Researcher: The target is a rhamnogalacturonan endolyase from Bacteroidota. Its site combines a short helical stretch, strands and loops, with several arginines.

Target sequence: MLHKMILLVVCTIGFFTSHAQAQGAEAEGTLLYKDNFTRQLDTTRWKAEIAPQPNSKVYVKQGQLILDTKGGVTVWFTTPLSGDYVIEYDRTVLQDSGANDRTSDLNQFWAATDPHNANLFTRNGVLERYDSLQLYYVGMGGNTNSTTRFRKYEGNGARTLLKEYTDAPHLLEANKTYHVKTIVKDGTTSFWIDGVCYFSYTDPTPLRSGYFGFRSTKSRQAIDNLVIYALP

Starting nanobody, numbered sequentially along the chain: QVQLVESGGGLVRTGGSLRLSCAASGSLSDDHQMKWYRQAPGLQREWIATIISPDFAIYASSVEGRFTGSRENEETVYLYLNNLEPEDTAVYYCEVYDYDRDVRYWGQGTQVTVSS

The two are predicted to dock like this:
Amino acid sequence: MLHKMILLVVCTIGFFTSHAQAQGAEAEGTLLYKDNFTRQLDTTRWKAEIAPQPNSKVYVKQGQLILDTKGGVTVWFTTPLSGDYVIEYDRTVLQDSGANDRTSDLNQFWAATDPHNANLFTRNGVLERYDSLQLYYVGMGGNTNSTTRFRKYEGNGARTLLKEYTDAPHLLEANKTYHVKTIVKDGTTSFWIDGVCYFSYTDPTPLRSGYFGFRSTKSRQAIDNLVIYALP
Amino acid sequence: QVQLVESGGGLVRTGGSLRLSCAASGSLSDDHQMKWYRQAPGLQREWIATIISPDFAIYASSVEGRFTGSRENEETVYLYLNNLEPEDTAVYYCEVYDYDRDVRYWGQGTQVTVSS
């Protein structure tokens, strides 16, 4: 293989409402984890990596996980996911006079492994330290809400850009709650916002297992209604 | 436009050491990475190191523990080659990827020859 293969991005139709559409439906997989964030984070299941900046915290408030940080932050689910799975949650980028408020960076890592260290949880939230991982990444509304990007981190520092949007419909609205869905199935991964497929990638070298994490930087964000399913 | 100049290559005996440098000229964006590659005779170009910051670099397994990268500033990186073996004989290339502009630049390379 003398040059990078770019596979056609294929998104399948899934425009039915996210309103509990699968909560009694036979299309749901096996529940792996659910968290409505009614208690402070369990540190045996979650690892917060927060850049050492003032006024930067990860906490639970009023039934939501809050990422309120001056710099970078990653909040890892510490149980690795393997096989085929779905991750769903609601997420809002808050803009209401908070000191860190900025409409930017609804970001996510998934299928993450560290090819250089068996222990993945060795970082303090500074973005460049994640460059050594293998993972899939979405940065929705990055660069102060100017880009929405999908990347594969290759483990050697490369952050290969797979797809980019710069148009307003694919950027963030402040204080809007998005339903976020990530699918990993048969070597294809996809990322969905409010039932719309933003990204799909059939990876010739798929990342079949690894860790999932919420990512952001300089913002205040609220996350709720996390559900993780294994697919049959 | 960015131009890259590698230097520091040469002839060295087995067990010896060299320091390679790569200097970028021109305007780099704030979001870029500098990498080292090598190409041995008859082989494909091989990634060997990515220099992220003054205290953080990522290495290929083939050179880990023997090669050390460092970064002087945004435009200049080094690669210290230690305990060199004849199998390390190659042209060593510097590469810069500018993530803000989605553009890649290569240097012309510097020859390293390790004699028995």
């Amino acid at each position: 293989m003398l040059h990078k293969m770019i596979l056609l991005v294929v998104c399948t139709i899934g425009f039915f409402t996210s309103h509990a559409q699968a909560q009694g439906a036979e299309a749901e997989g096996t529940l792996l984890y659910k968290d409505n964030f009614t208690r402070q984070l369990d540190t045996t299941r979650w690892k917060a990596e927060i850049a050492p900046q003032p006024n930067s915290k990860v906490y639970v408030k009023q039934g939501q996980l809050i990422l309120d940080t001056k710099g970078g932050v990653t909040v890892w689910f510490t149980t690795p996911l393997s096989g085929d799975y779905v991750i769903e949650y609601d997420r809002t980028v808050l803009q209401d006079s908070g000191a860190n408020d900025r409409t930017s960076d609804l970001n996510q890592f998934w299928a993450a492994t560290d090819p250089h260290n068996a222990n993945l949880f060795t970082r303090n939230g500074v973005l460049e330290r994640y460059d050594s991982l293998q993972l899939y990444y979405v940065g929705m509304g990055g660069n102060t809400n100017s880009t929405t990007r999908f990347r594969k981190y290759e483990g050697n520092g490369a952050r290969t850009l797979l797809k980019e949007y710069t148009d307003a419909p694919h950027l963030l609205e402040a204080n809007k709650t998005y339903h976020v869905k990530t699918i990993v199935k048969d070597g294809t991964t996809s990322f969905w916002i409010d039932g719309v497929c933003y990204f799909s990638y059939t990876d010739p070298t798929p990342l079949r297992s690894g860790y999932f994490g919420f990512r952001s930087t300089k913002s205040r964000q609220a996350i709720d209604n996390l559900v993780i399913y294994a697919l049959p | 436009q960015v131009q890259l100049v590698e230097s520091g290559g040469g002839l060295v005996r087995t067990g010896g050491s060299l320091r390679l440098s790569c200097a970028a000229s021109g305007s780099l964006s704030d979001d870029h990475q500098m990498k080292w590659y090598r190409q041995a005779p008859g082989l494909q170009r091989e990634w060997i190191a990515t220099i992220i910051s003054p205290d953080f670099a990522i290495y290929a397994s083939s050179v880990e523990g023997r090669f050390t990268g460092s970064r002087e500033n945004e435009e200049t990186v080094y690669l210290y080659l230690n305990n060199l073996e004849p199998e390390d004989t190659a042209v060593y290339y510097c590469e810069v990827y500018d993530y803000d502009r989605d553009v890649r630049y290569w240097g012309q390379g510097t020859q390293v020859t390790v004699s028995s």

Modeller: All structures and outcomes here are computed, not measured, so real binding may differ. At the start, binder CDR2 lies against the target helix at Glu128, Arg129 and Asp131, framework Trp47 rests on target Asn156, and CDR1 and CDR3 both reach target Arg159. Each trial is compared with the template, the best design so far.

Researcher: Do Gln33Asn, Phe56Tyr, Tyr99Val and Asp100Glu together leave binding intact?

Modeller: Yes, and they are predicted to improve it. The shorter Asn33 keeps the hydrogen bonds to target Asp131 and the Gly157 backbone. Tyr56 still lies on target Arg129 and adds a hydrogen bond to Ser132. Val99 loses tyrosine's bond to the target Arg159 backbone, but its own backbone bonds to Arg149 and Arg151. Glu100 reaches target Asn143 and Arg149, where aspartate has no steady contact. No replacement can be credited alone, and all four enter the template.

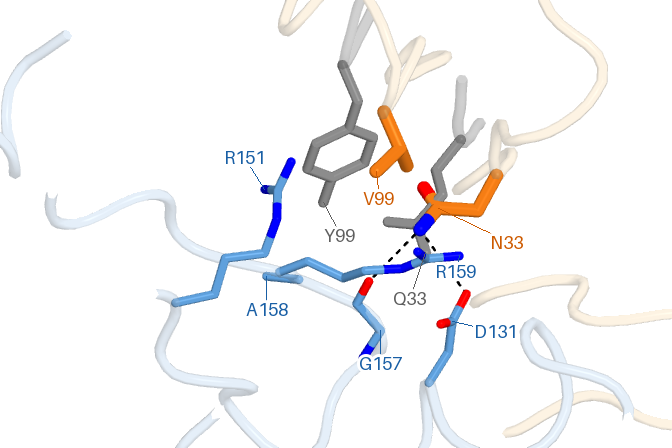
Tyr99Val and Gln33Asn, with old side chains gray and new ones orange, beside target Asp131, Arg151, Gly157 and Arg159 in blue. In every panel, a dashed line is a polar contact in that particular model; a bond that most other predictions lack is treated as absent in the text.

Researcher: What would you expect from Ile52Asn in CDR2?

Modeller: Expect much weaker binding. Isoleucine packs against target Glu128, Asp131 and Ser132, while the variant has no reliable placement. A polar amide probably substitutes poorly for that hydrocarbon surface.

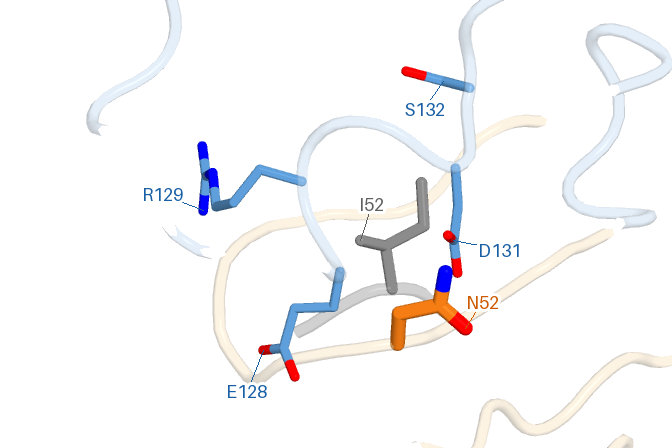
Ile52Asn, overlaid on the template's pose, with target Glu128, Asp131 and Ser132.

Researcher: Is Pro54Ser, in the same loop, bad news for binding?

Modeller: No, the prediction is neither good nor bad. Neither residue steadily touches the target, and proline's rigidity seems dispensable. The template keeps Pro54.

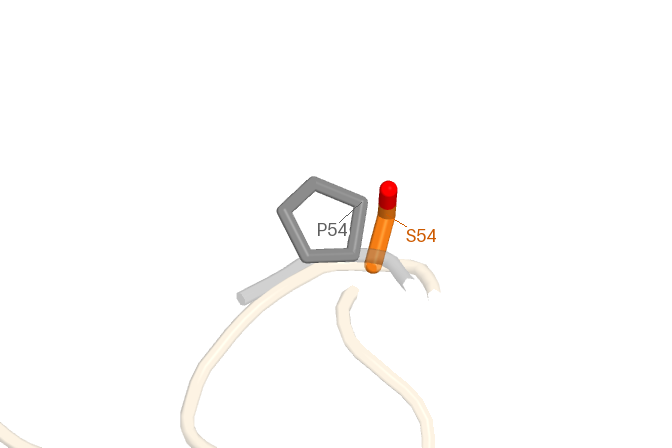
Pro54Ser, with no target residue near enough to draw.

Researcher: Do Tyr56Phe and Ile58Phe give the target a stronger partner?

Modeller: No, a far weaker one is predicted, with no trustworthy pose. Binder position 56 loses the hydroxyl that probably bonds to target Ser132, and a bulkier ring replaces the isoleucine lying against target His116, Ser132 and Asn156. This trial cannot separate the two effects.

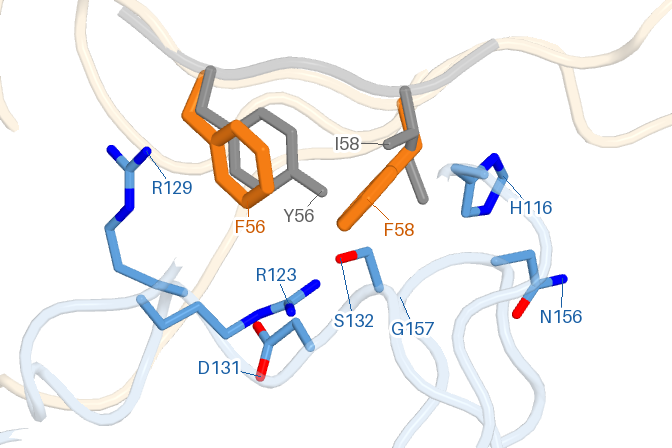
Ile58Phe and Tyr56Phe, overlaid on the template's pose, with target His116, Arg129, Ser132 and Asn156.

Researcher: Any binding benefit from Asp31Ser, Tyr56Leu, Tyr59Val and Glu100Ser?

Modeller: None, the set is a large predicted liability. It removes the charge that pairs binder Asp31 with target Arg159, the ring on target Arg129, and the glutamate against target Asn143. Binder Tyr59 has no steady contact to lose. The variant's placement is uncertain, and the blame cannot be divided.

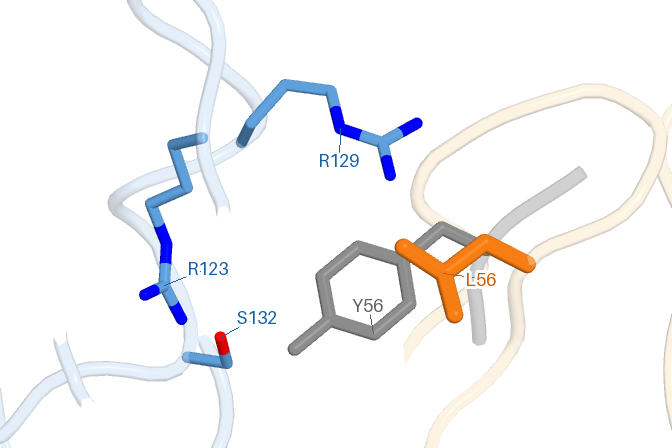
Tyr56Leu, overlaid on the template's pose, with target Arg123, Arg129 and Ser132.

Researcher: Do Asp31Gly and Tyr56Ile improve complementarity?

Modeller: No, modelled binding worsens sharply, and no dependable pose emerges. Glycine cannot form the salt bridge to target Arg159, and isoleucine offers neither a flat ring for target Arg129 nor a hydroxyl for Ser132. Either loss could matter.

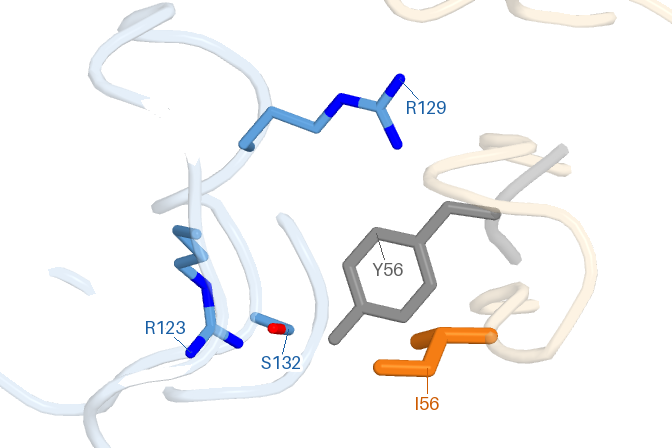
Tyr56Ile with target Arg123, Arg129 and Ser132.

Researcher: Does Ile58Phe alone leave binding intact?

Modeller: No, it severely impairs predicted binding. Isoleucine fits against target His116, Ser132 and Asn156, whereas the variant cannot be placed with confidence. The ring may lack room among this template's side chains, which could also account for the earlier result with Tyr56Phe.

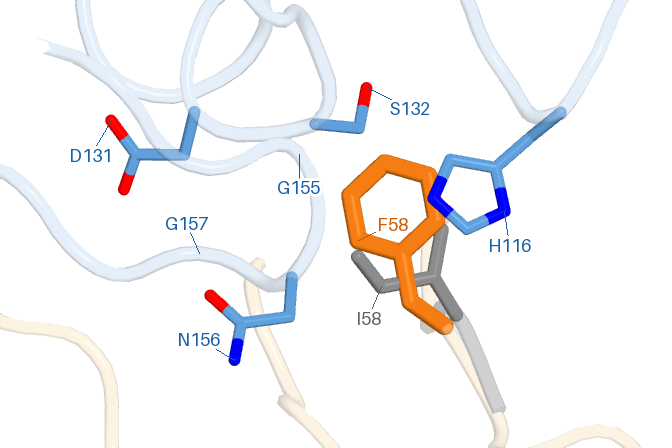
Ile58Phe, overlaid on the template's pose, with target His116, Ser132 and Asn156.

Researcher: What would you expect from Ser53Asn in CDR2 with Tyr97Leu in CDR3?

Modeller: Expect far weaker binding. In the template, Ser53 hydrogen-bonds to target Arg129 and Tyr97 to target Arg151. Leucine's side chain cannot make such a bond, and asparagine changes the reach of the other, but the variant's pose is too uncertain to show which matters.

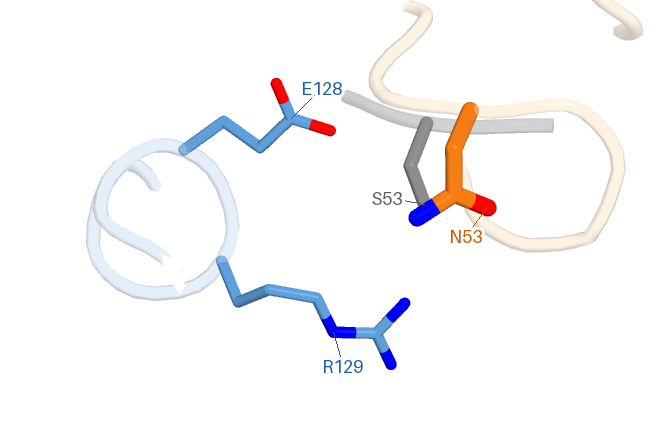
Ser53Asn, overlaid on the template's pose, with target Glu128 and Arg129.

Researcher: Is Tyr59Leu, in CDR2, bad news?

Modeller: Yes, very bad news in the prediction, which yields no settled complex. Contacts don't explain it, since Tyr59 makes no steady one with the target. Its ring may support the nanobody's own structure.

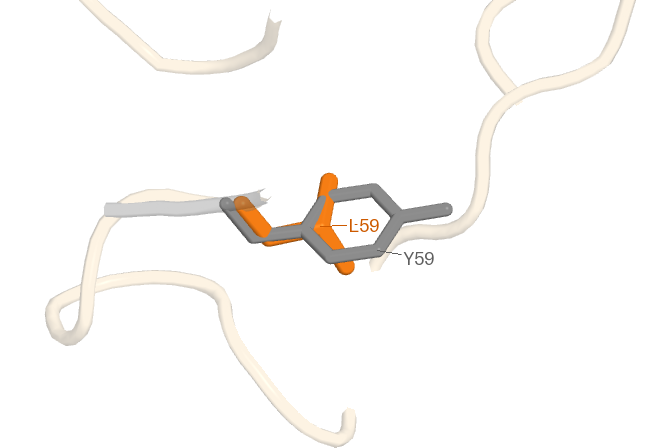
Tyr59Leu, overlaid on the template's pose, with no target residue near enough to draw.

Researcher: Does Asn33His, in CDR1, give the target a stronger partner?

Modeller: No, a much weaker one is expected, with no reliable pose. Both glutamine and asparagine here bond to target Asp131 and the Gly157 backbone. Histidine's rigid ring probably cannot reproduce the bonding geometry of an amide.

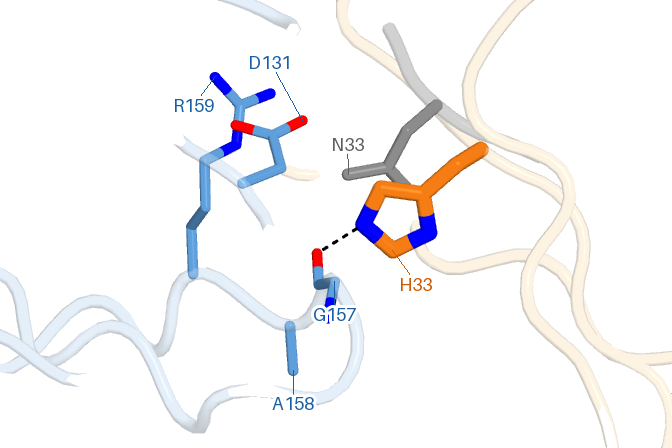
Asn33His with target Asp131, Gly157, Ala158 and Arg159.

Researcher: Any benefit from Lys35Arg, Ser53Arg, Tyr56Ile and Asp102Ser?

Modeller: None, they are a heavy computed liability. In the template, Lys35 touches target Gly157 and Ala158, Ser53 and Tyr56 engage target Arg129, and Asp102 rests on target Leu161. The new contacts are unresolved. Added positive charge may repel this arginine-rich site, though losing the tyrosine is another candidate.

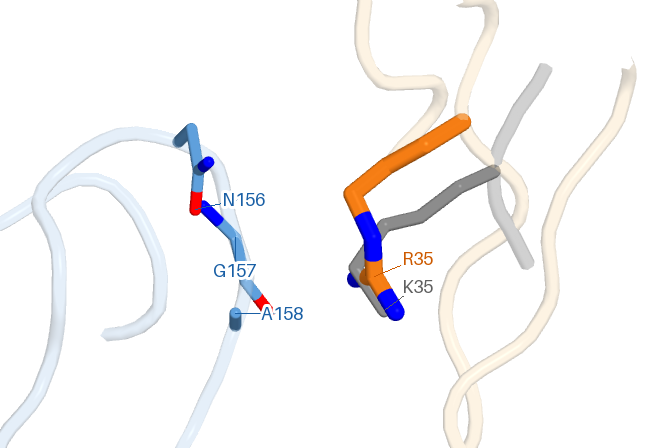
Lys35Arg with target Asn156, Gly157 and Ala158.

Researcher: Does Lys35Leu, in CDR1, improve complementarity?

Modeller: Yes, predicted binding improves. Leucine only grazes target Asn156, where lysine packs against Gly157 and Ala158, so the gain may come from removing a positive charge. Elsewhere, binder Trp47 gains contact with target His116, and Tyr56 bonds to target Arg123. Binder Tyr97 switches its hydrogen bond from target Arg151 to the Arg159 backbone, while binder Ser53 and Val99 lose bonds to target Arg129 and Arg149, respectively. Leu35 joins the template.

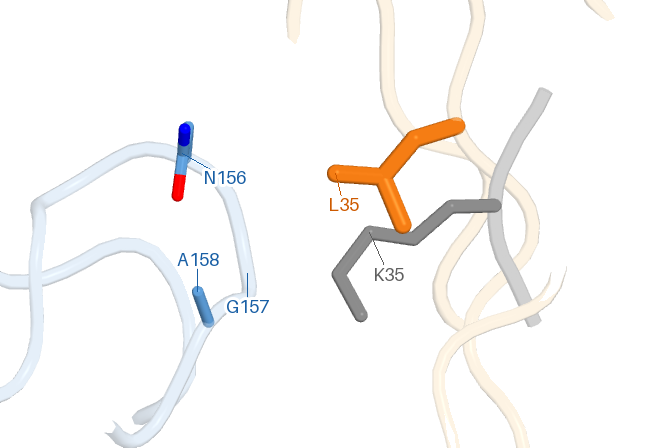
Lys35Leu with target Asn156, Gly157 and Ala158.

Researcher: Do Thr50Ser and Ile58Phe, both in CDR2, leave binding intact?

Modeller: Yes, and modelled binding improves. Ser50 keeps the hydrogen bond to the target Asn156 backbone but gives up threonine's packing there. Phe58 retains isoleucine's contacts and adds target Asp131. Binder Ser53 now bonds to target Glu128, and binder Tyr56 trades its bond to target Arg123 and packing against Ser132 for contact with Glu128 and a bond to the Arg129 backbone.

Losing threonine's methyl may make room for the ring that fares poorly in the earlier template. However, Leu35 is also new since then, so the cause is not isolated. Both replacements are carried forward.

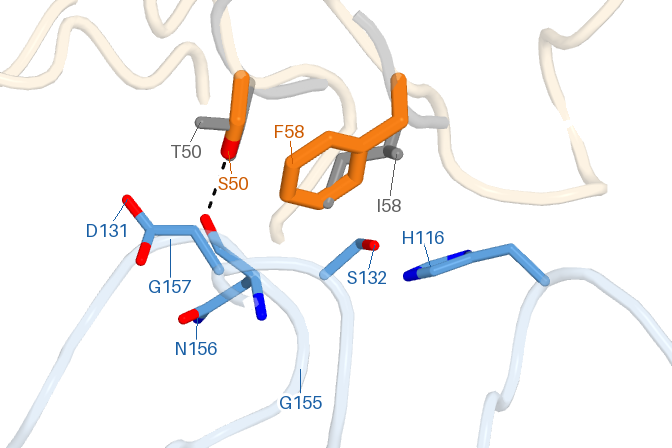
Ile58Phe and Thr50Ser with target His116, Asp131, Ser132 and Asn156.

Researcher: What would you expect from Leu35Lys, Ile52Asp, Tyr56Phe and Arg101Leu?

Modeller: Expect much weaker binding, with no credible placement. The lysine returns, Asp52 would put a negative charge beside target Glu128, and Phe56 lacks the hydroxyl for hydrogen bonding near target Arg129 and Ser132. Any of these could contribute. Binder Arg101 has no steady target contact in the template.

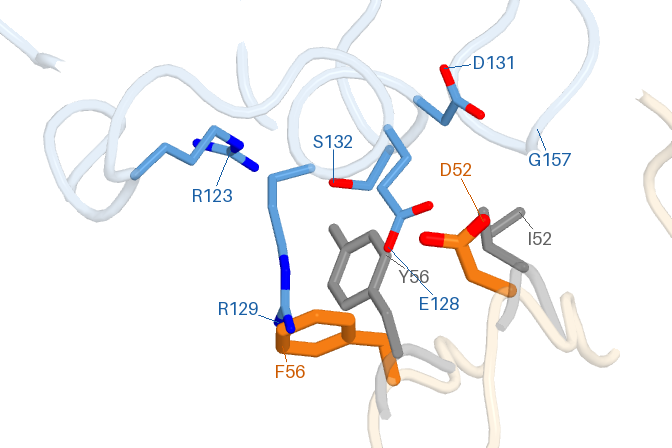
Tyr56Phe and Ile52Asp, overlaid on the template's pose, with target Glu128, Arg129 and Ser132.

Researcher: Are Ser50Tyr, Asp55Pro, Tyr56Ser and Glu100Asp bad news?

Modeller: Yes, predicted binding falls steeply and the pose becomes uncertain. Tyr50 may crowd target Asn156, and proline may distort CDR2 where Asp55 just brushes target Arg129. Ser56 gives up the ring against the target helix, and Asp100 may be too short for glutamate's salt bridge to target Arg149. Their shares are unknown.

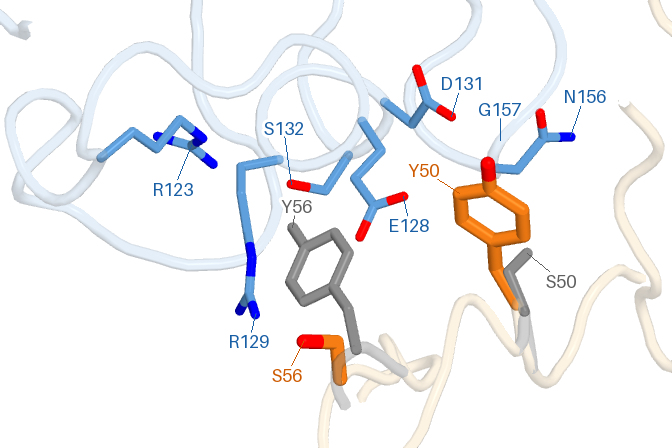
Tyr56Ser and Ser50Tyr, overlaid on the template's pose, with target Glu128, Arg129, Ser132 and Asn156.

Researcher: Does Arg104Gly, in CDR3, give the target a stronger partner?

Modeller: No, a far weaker one is predicted. Arginine only skims target Ala158 and Thr160, glycine makes no steady contact, and binder Tyr97 stops packing against target Arg159. These small losses hardly explain the size of the drop, though glycine may loosen the loop.

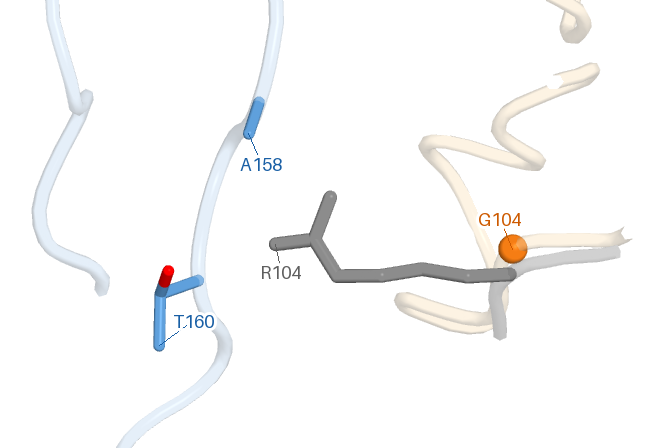
Arg104Gly with target Ala158 and Thr160.

Researcher: Which design is best overall?

Modeller: The template carrying Gln33Asn, Lys35Leu, Thr50Ser, Phe56Tyr, Ile58Phe, Tyr99Val and Asp100Glu. It is predicted to bind far better than the start, with a confidently modelled interface.

Final sequence: QVQLVESGGGLVRTGGSLRLSCAASGSLSDDHNMLWYRQAPGLQREWIASIISPDYAFYASSVEGRFTGSRENEETVYLYLNNLEPEDTAVYYCEVYDVERDVRYWGQGTQVTVSS

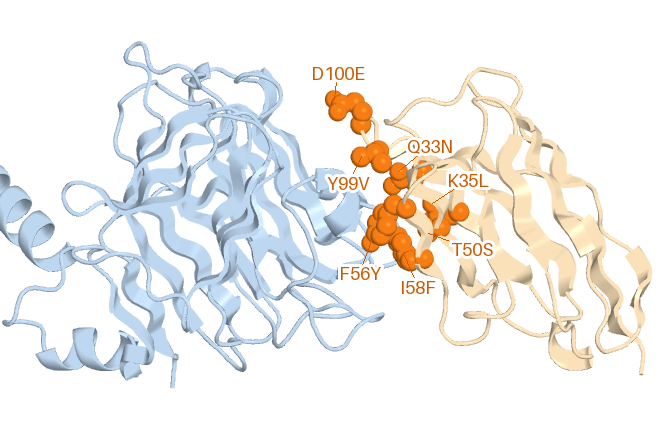
The final complex, with the target pale blue, the binder pale orange and side chains that differ from the start as orange spheres.

Researcher: What does this target want from a binder?

Modeller: Against the target's helix and neighbouring loops, the predictions favor a CDR2 with hydrophobic Ile52, small polar Ser53, and Tyr56, which supplies both a ring and a hydroxyl. Phe58 is favored only in the company of Ser50 and Leu35, which join binder Trp47 around target Asn156. Binder position 33 suits an amide bridging target Asp131 and Gly157. In CDR3, Tyr97, Val99 and Asp102 line the target strands, with Glu100 pairing with target Arg149.

The predictions disfavor a polar residue at binder position 52, histidine at 33 and positive charge at 35, and every combination that removes Tyr56 or Asp31 fares poorly. They also favor keeping binder Tyr59 and Arg104, even though these touch the target little or not at all.